# Reading an Interface One Mutation at a Time: a Nanobody on a Thioredoxin-like Protein

The target is a thioredoxin-like protein from the bacterium Taibaiella, and the sequence shown may be only one domain of it. The binder is a nanobody, a single antibody domain that usually grips its target through three loops, CDR1, CDR2 and CDR3, carried on a framework. Each step below changes the binder and compares it with the best design so far, called the reference. The structures and the effects on binding all come from computer prediction; nothing here has been measured in a laboratory.

Target: MTRRLAGTIYLLFILLLPFNTGAQVFTDPDKAFAAAAGNNRRVLLVFQGSDWCIPCIRLERQVLSSPRFLQFVQDSLVVLKADFPQRSKIDPALASRYDKLAASFNPEGAFPKILLLSAQQQNLATLAQTGLATEPFIAQIKALLRSYAAKM

Starting binder: QVQLVESGGGLVQPGGSLRLSCAASGFTISDVRMGWYRQAPGKQRELVARFFNEDNTEYADSVKGRFTISGDNAKNTVYLQMNSLKPEDTAVYYCNAMIIIYSGGSRRALYWGQGTQVTVSS

Predicted complex (target, then binder):
């Protein structure tokens, strides 16, 4: 009777592999783009107004923080949330970096605004619909990722 | 129409003080996040101080303890008191308003003054 130790070792290696491909969701732009470049991933840039933008708050609660979306992100994307609160405090250095992102990618000041960028900050696409339920929202992103796969 | 008019800049020696003023019209400053930004020659514009009502202030690390942002709702005016000025504080200072617009969707509109020059030199 030969015990199959090789199968147990493979399962243990799979379980011990660092599942941390880096944080999947970032607020620091430098860390987000570095993680995207290091893992050959696109960046989903999300412009939010966390304490004034009703559709942003709804999107965050219903889609962006859902287990289903977070599972999708781990395998597919880096997410960068750029927040522009009216009342809440944010680090002034971080706010200045968000102002630079908004000048480049959201000069019209639309909220929410969601873009697919390259790791080198090239604008690949703007999401046409931001008020979708989780599965159609993911489907929209997957279609865009397929459209730009050859340019990675 | 939204207008922001800065004043109070000038030439001052190191260690000196200046008070910048930003007179606002077309909106009420207590309803809006107000800020001061600065741009030194060859540098990008950077946040100096932000203010939403008196209890909600933030400062860049480089100015903490030296600069104070405040508002006078009766005059619809925001101030930046700048003490212990250093040559590194030399810049054009801009007043900023972040106004939330809900008509036609949720939008953030930024308004800027023309700027006032502050020069700290011996």
């Amino acid at each position: 009777m030969t015990r199959r130790l090789a199968g147990t070792i493979y399962l243990l290696f799979i379980l011990l592999l660092p599942f941390n491909t880096g944080a999947q969701v970032f607020t620091d732009p430098d860390k987000a783009f570095a993680a995207a470049a290091g893992n050959n991933r696109r960046v989903l840039l999300v412009f939010q107004g966390s304490d004034w933008c009703i559709p942003c708050i709804r999107l965050e609660r219903q889609v962006l923080s859902s287990p289903r979306f977070l599972q999708f992100v781990q395998d597919s994307l880096v997410v960068l949330k750029a927040d522009f609160p009216q009342r809440s405090k944010i680090d002034p250095a971080l706010a200045s970096r968000y102002d630079k992102l908004a000048a480049s990618f959201n000069p019209e000041g639309a909220f929410p605004k969601i873009l697919l960028l390259s790791a080198q900050q090239q604008n690949l696409a703007t999401l046409a619909q931001t008020g979708l339920a989780t599965e159609p929202f993911i489907a929209q992103i997957k279609a865009l990722l397929r459209s730009y796969a050859a340019k990675m | 129409q939204v207008q922001l008019v800065e004043s109070g800049g000038g030439l001052v020696q190191p260690g000196g003080s200046l008070r910048l003023s930003c007179a606002a019209s077309g909106f009420t400053i207590s309803d809006v996040r107000m800020g001061w930004y600065r741009q030194a020659p060859g540098k990008q514009r950077e946040l100096v101080a932000r203010f939403f009502n008196e209890d909600n202030t933030e400062y860049a690390d480089s100015v903490k303890g030296r600069f104070t942002i405040s508002g006078d709702n009766a005059k619809n005016t925001v101030y930046l008191q700048m003490n212990s000025l250093k040559p590194e504080d030399t810049a054009v200072y801009y007043c900023n308003a972040m106004i939330i617009i809900y008509s036609g969707g949720s939008r953030r509109a930024l308004y800027w003054g023309q700027g006032t020059q502050v020069t700290v030199s011996s």

Residues are numbered sequentially along each chain, so binder numbers may differ from standard antibody schemes.

The site on the target combines several kinds of surface. W52, C53, P55, F84, P85 and F111 offer mostly nonpolar contacts. D99 is negatively charged, and K89 and K100 are positively charged. The stretch from P85 to I90 also exposes backbone that can hydrogen-bond. In the starting model, CDR1 and CDR2 work mainly along that stretch, CDR3 covers the area around W52, G109 and F111, and framework residues Y37, Q44 and L47 reach D99, K100, P92 and S96.

## 1. R to K at position 107

Q: The starting design is the first reference. What happens when R107, in CDR3, becomes K?

A: The mutation is predicted to leave binding about the same, so the reference stays as it is. In the reference, R107 packs against the target's G109. K107 makes only light contact with W52, G109 and A110. Elsewhere, the binder's R33 loses a hydrogen bond to the backbone of S88, and its R108 loses a salt bridge with D99. Both side chains are long and positively charged, which may be why the change matters so little.

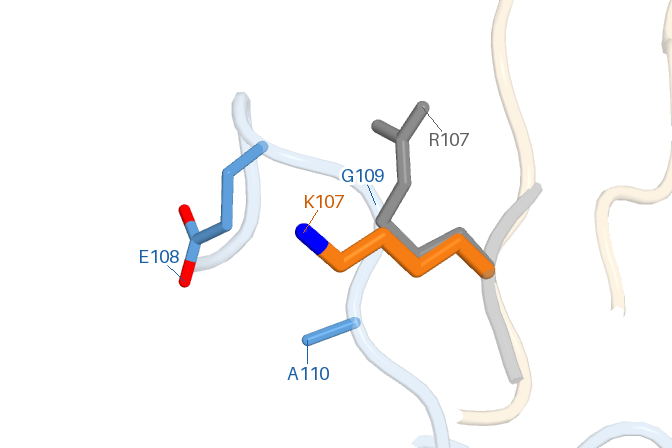
R to K at position 107, with the old side chain gray, the new one orange and target residues E108, G109 and A110 blue. Throughout, dashed lines are the polar contacts of just the one model drawn; the description keeps to bonds found in a majority of the models.

## 2. R to E at position 108

Q: Next along CDR3 is R108. What does a switch from positive to negative charge do here?

A: It is predicted to diminish binding by a large margin, and the reference is kept. R108 packs on the target's W52, F84 and F111, forms a salt bridge with D99, and shares a backbone-to-backbone hydrogen bond with G109. With E108 the model no longer settles on a reliable placement, so its new contacts are unknown. A likely reason is repulsion, since E and D99 are both negative.

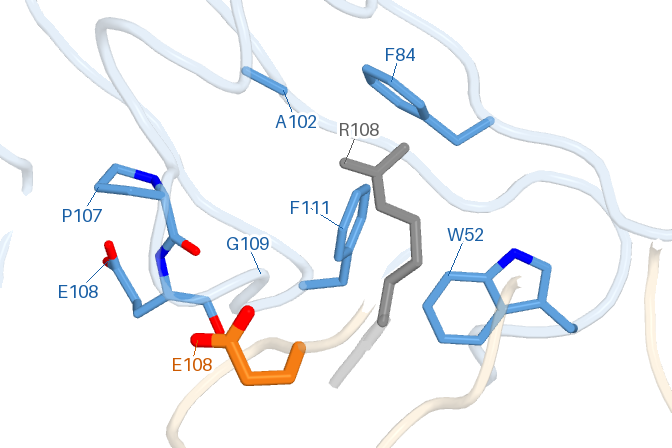
R to E at position 108, laid onto the earlier design's pose, with target residues W52, F84, A102, P107, E108, G109 and F111.

## 3. I to L at position 100

Q: I and L are both nonpolar and have the same number of atoms. Does it matter which one sits at position 100 in CDR3?

A: In the prediction it matters greatly: L is expected to diminish binding by a wide margin, and the reference does not change. I100 packs on the target's W52, while the L100 version yields no trustworthy pose. The contacts do not explain why so modest a change costs so much.

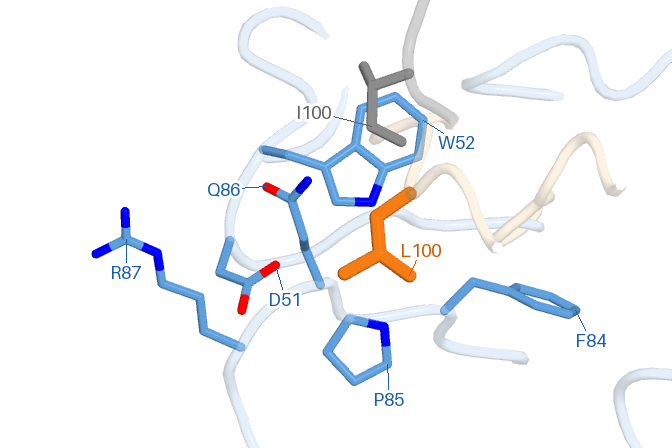
I to L at position 100, laid onto the earlier design's pose, with target residues D51, W52, F84, P85, Q86 and R87.

## 4. R to S at position 33

Q: R33 lies in CDR1. What follows when this long, charged side chain becomes a short, neutral S?

A: Binding is predicted to drop steeply, and the reference stands. The R33 side chain hydrogen-bonds to the target's backbone at Q86, R87 and S88. With S33, the prediction offers no dependable arrangement of the two proteins. S is probably too short to make the same set of hydrogen bonds.

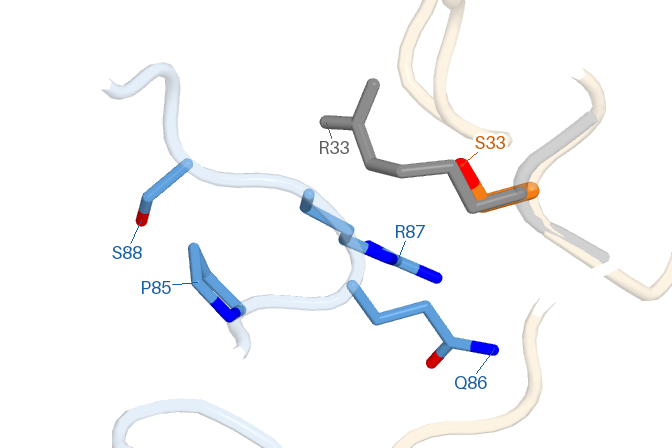
R to S at position 33, laid onto the earlier design's pose, with target residues P85, Q86, R87 and S88.

## 5. R to I at position 107

Q: Position 107 returns, this time with a nonpolar side chain. How does I compare with R?

A: This mutation is predicted to diminish binding severely, so R107 remains in the reference. R107's packing on the target's G109 is modest, yet the I107 version has no pose the model can stand behind. K was tolerated here and I is not, which suggests that a long, positively charged side chain suits this position.

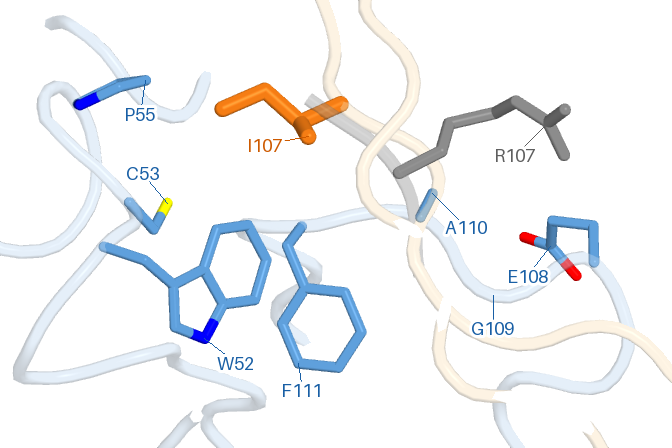
R to I at position 107, with target residues W52, C53, P55, E108, G109, A110 and F111.

## 6. S to P at position 106

Q: S106, also in CDR3, is small and polar. What does P do in its place?

A: P is predicted to boost binding, and S106P is carried forward into a new reference. S106 contributes a backbone-to-backbone hydrogen bond with the target's F111. P106 keeps that bond and also packs on W52, C53 and P55. There are losses elsewhere: R33 gives up its hydrogen bond to the backbone of R87, and Y102 gives up one to the backbone of W52. The gain probably reflects P's larger nonpolar surface meeting nonpolar neighbors.

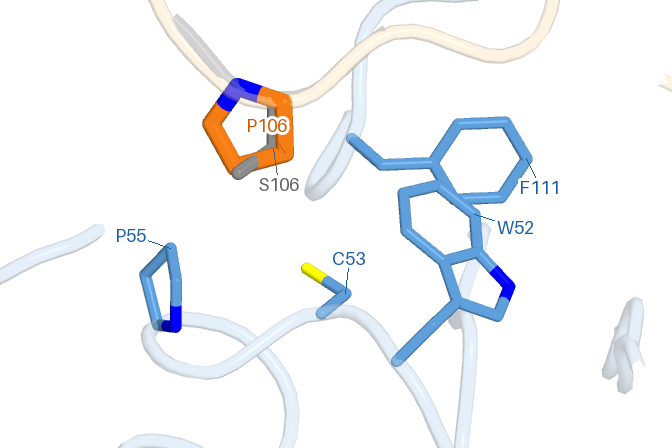
S to P at position 106, with target residues W52, C53, P55 and F111.

## 7. L to H at position 110

Q: L110 sits near the end of CDR3. With P106 now in the reference, what does H do at position 110?

A: The mutation is predicted to diminish binding drastically, and it is not kept. L110 has no lasting contact with the target, and the H110 version gives no convincing pose. The target contacts therefore leave the result unexplained. It may depend on something within the binder itself, but the model's contacts cannot show that.

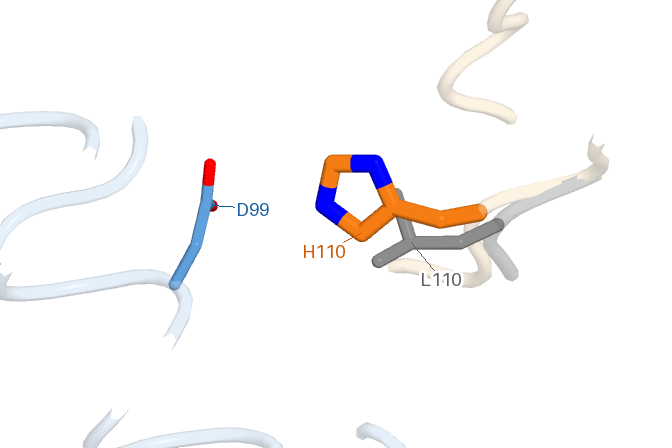
L to H at position 110, laid onto the earlier design's pose, with target residue D99.

## 8. F to I at position 52

Q: F52 is an aromatic residue in CDR2. Can I, which is nonpolar but not aromatic, stand in for it?

A: Not according to the prediction, which has binding falling sharply; F52 stays. F52 packs on the target's Q86 and R87, and with I52 the model finds no placement worth trusting. The loss of the broad aromatic ring is a plausible cause.

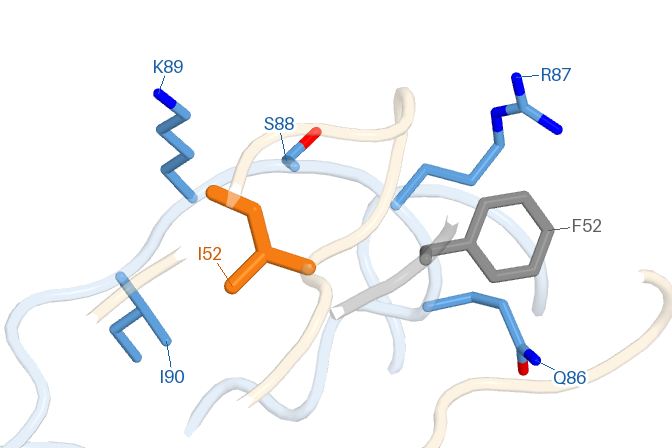
F to I at position 52, laid onto the earlier design's pose, with target residues Q86, R87, S88, K89 and I90.

## 9. Y to V at position 102

Q: Y102 is in CDR3. What changes when this large aromatic residue becomes the smaller V?

A: Very little: predicted binding is about the same, and the reference keeps Y102. In this reference Y102 only grazes the target's W52, having lost its earlier hydrogen bond when P106 came in. V102 has no stable contact with the target at all. With so little contact to lose, a neutral result is unsurprising.

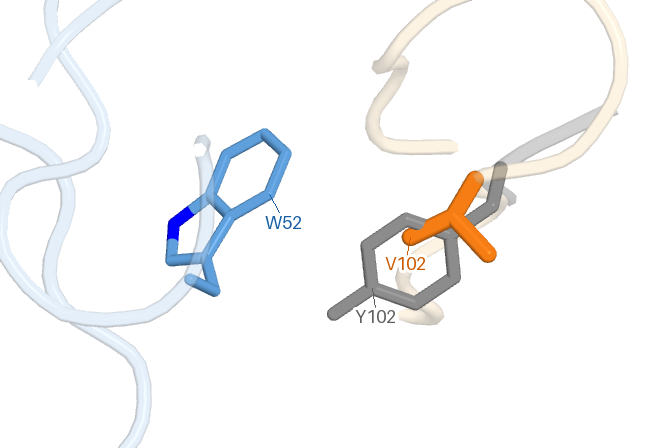
Y to V at position 102, with target residue W52.

## 10. R to I at position 108

Q: E has already been tried at position 108. What does a neutral, nonpolar I do there?

A: It is predicted to boost binding, so R108I joins S106P in the new reference. The salt bridge between R108 and the target's D99 disappears. I108 still packs on W52, F84 and F111, and the backbone-to-backbone hydrogen bond with G109 remains. A nonpolar side chain probably suits these largely nonpolar neighbors better than a charged one.

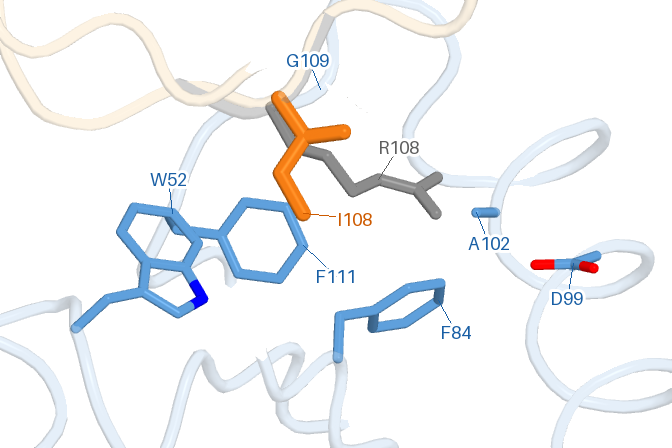
R to I at position 108, with target residues W52, F84, D99, A102, G109 and F111.

## 11. M to E at position 98

Q: M98, in CDR3, is long and nonpolar. What happens when it becomes the negatively charged E?

A: Predicted binding collapses, and the mutation is dropped. M98 packs on the target's Q86, while the E98 version produces no believable pose. Placing a charge where a nonpolar side chain had packed is the likely problem.

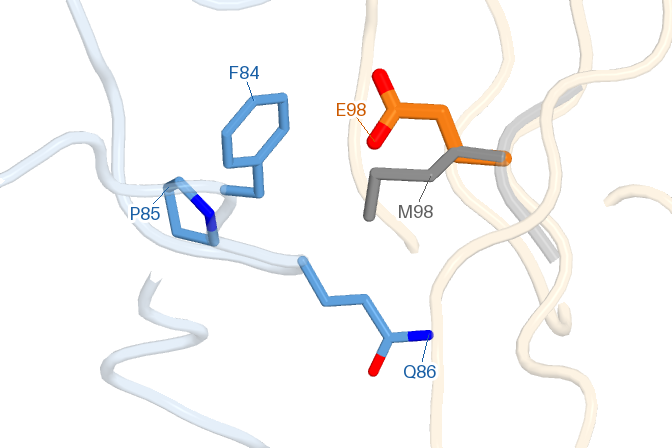
M to E at position 98, laid onto the earlier design's pose, with target residues F84, P85 and Q86.

## 12. F to Y at position 52

Q: Back in CDR2, Y keeps the aromatic ring of F52 and adds a hydroxyl group. Does that alter binding?

A: Predicted binding is essentially unchanged, and F52 stays in the reference. Y52 packs on the target's Q86 and R87, just as F52 does, and R33 gains a hydrogen bond to the backbone of P85. The retained aromatic ring probably accounts for the similar result.

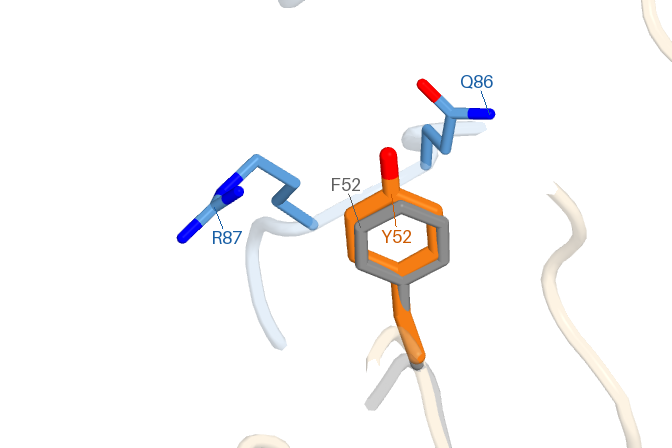
F to Y at position 52, with target residues Q86 and R87.

## 13. F to G at position 52

Q: G has no side chain beyond a hydrogen atom. What does it do at position 52?

A: It is predicted to diminish binding by a large margin, so the reference holds. F52's packing on the target's Q86 and R87 shrinks to a faint contact with R87. R33 gains a hydrogen bond to the backbone of S88, and N56 now packs on K89, but these additions do not rescue the prediction. The missing bulk is the simplest explanation.

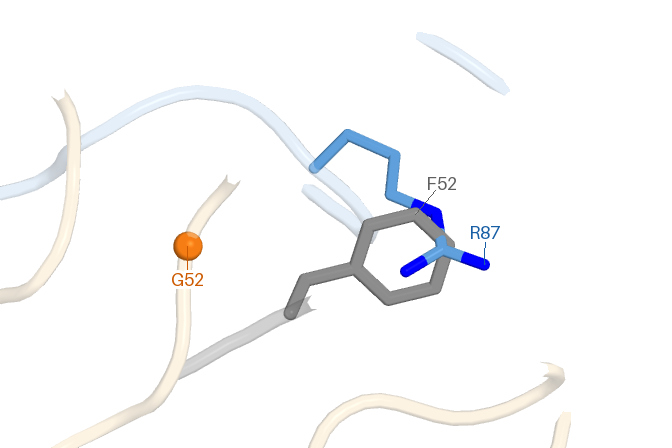
F to G at position 52, with the old binder laid onto the new pose and target residue R87.

## 14. F to W at position 52

Q: W is aromatic too, but larger than F. How does it fare at position 52?

A: W is predicted to diminish binding, though less drastically than G, and it is not adopted. W52 still packs on the target's Q86 and R87, and R33 gains a hydrogen bond to the backbone of P85. However, the backbone of D31, in CDR1, loses its hydrogen bond to Q86. The extra size may be what disturbs this part of the interface.

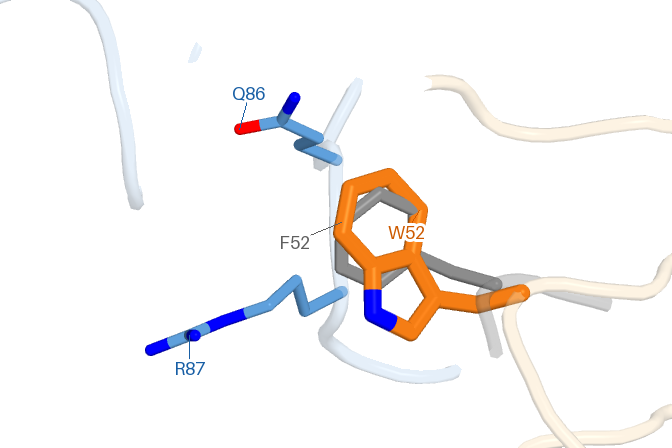
F to W at position 52, with target residues Q86 and R87.

## 15. I to G at position 100

Q: L has been tried at position 100. What if the side chain is all but removed, with G?

A: Binding is predicted to fall dramatically, and I100 is retained. In this reference I100 packs on both W52 and Q86 of the target, and the G100 version gives no firm pose. G has no nonpolar side chain with which to replace that packing.

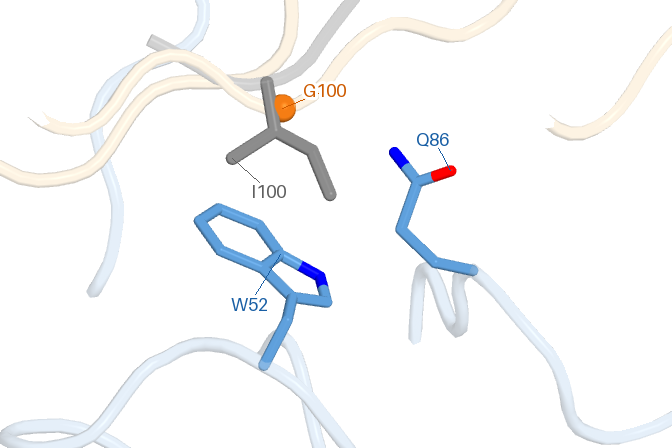
I to G at position 100, with target residues W52 and Q86.

## 16. E to S at position 58

Q: E58, in CDR2, is negatively charged and lies by the target's positively charged K89. What does the small, neutral S do?

A: S is predicted to boost binding, and E58S is carried forward alongside S106P and R108I. E58 packs on K89 and hydrogen-bonds to the backbone of I90. S58 gives up the packing but keeps the hydrogen bond. The binder's R50 now hydrogen-bonds to the backbone of P85 and packs on I90, while I108 loses its packing on F84. R50's new contacts may outweigh the losses, though the model does not prove it.

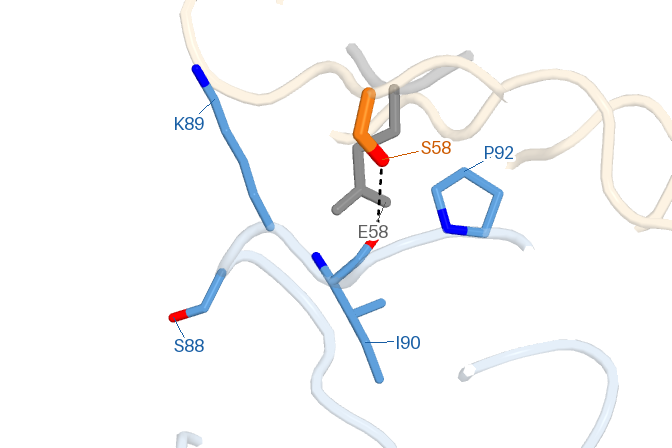
E to S at position 58, with target residues S88, K89, I90 and P92.

## 17. P to S at position 106

Q: The reference now carries P106, R108I and E58S. What happens if position 106 goes back to S?

A: The reversal is predicted to diminish binding, so P106 stays. P106 packs on the target's W52, C53, P55 and F111. S106 keeps W52, F111 and the backbone-to-backbone hydrogen bond with F111, but loses C53 and P55. This agrees with the earlier step at this position: P's greater nonpolar surface probably helps.

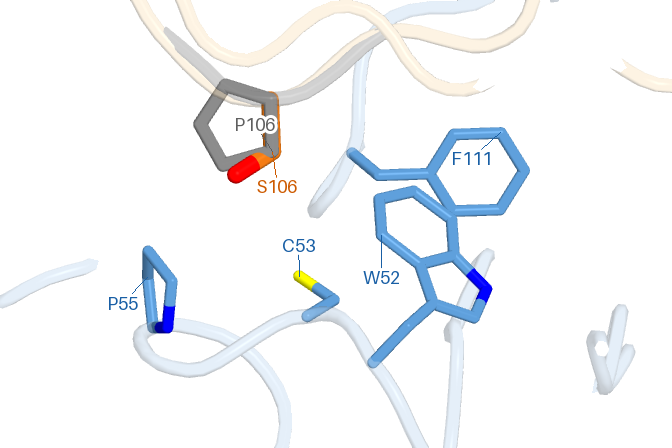
P to S at position 106, with target residues W52, C53, P55 and F111.

## The best design

The best design carries three mutations: S106P, R108I and E58S. It is predicted to bind far better than the starting design, and the model is confident of its interface. Whether it binds in reality is unknown.

Final binder: QVQLVESGGGLVQPGGSLRLSCAASGFTISDVRMGWYRQAPGKQRELVARFFNEDNTSYADSVKGRFTISGDNAKNTVYLQMNSLKPEDTAVYYCNAMIIIYSGGPRIALYWGQGTQVTVSS

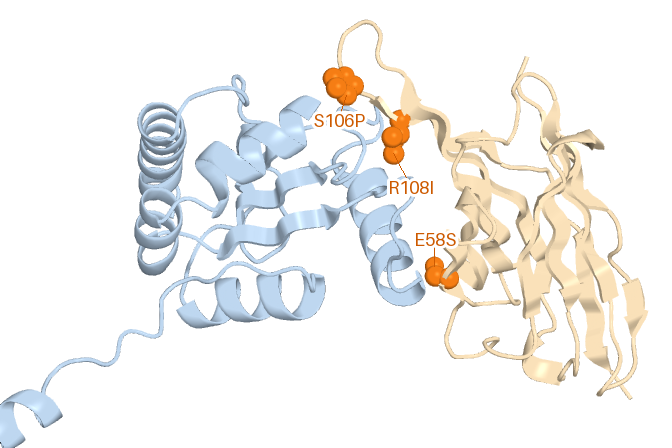
The whole final complex, with the target pale blue, the binder pale orange and the side chains that differ from the start shown as orange spheres.

## What this target wants from a binder

Around W52, C53, P55 and F111, the predictions favor nonpolar CDR3 side chains. P is favored over S at position 106 in two separate comparisons. At position 108, I is favored over R, and E fares far worse, so a negative charge near D99 is best avoided. Position 100 favors I and tolerates neither L nor G, although the contacts do not explain the failure of L.

Along Q86 and R87, position 52 calls for an aromatic side chain of moderate size. F and Y are predicted to perform alike, W is worse, and I and G are much worse. M98 also packs on Q86, and E is a poor replacement. R33 reaches the backbone in this stretch, and shortening it to S is predicted to be very costly.

Charge still has its place. Position 107 accepts R or K but not I. At position 58, a small S that keeps its hydrogen bond to I90 is favored over E, even though E sits by the positively charged K89.

Contact alone does not settle every case. Y102 can become V with little predicted effect, whereas L110, which has no steady contact with the target, cannot become H without a large predicted loss. Framework residues Y37, Q44 and L47 keep their contacts with D99, K100, P92 and S96 in the final model, but no step tests them, so their importance remains open.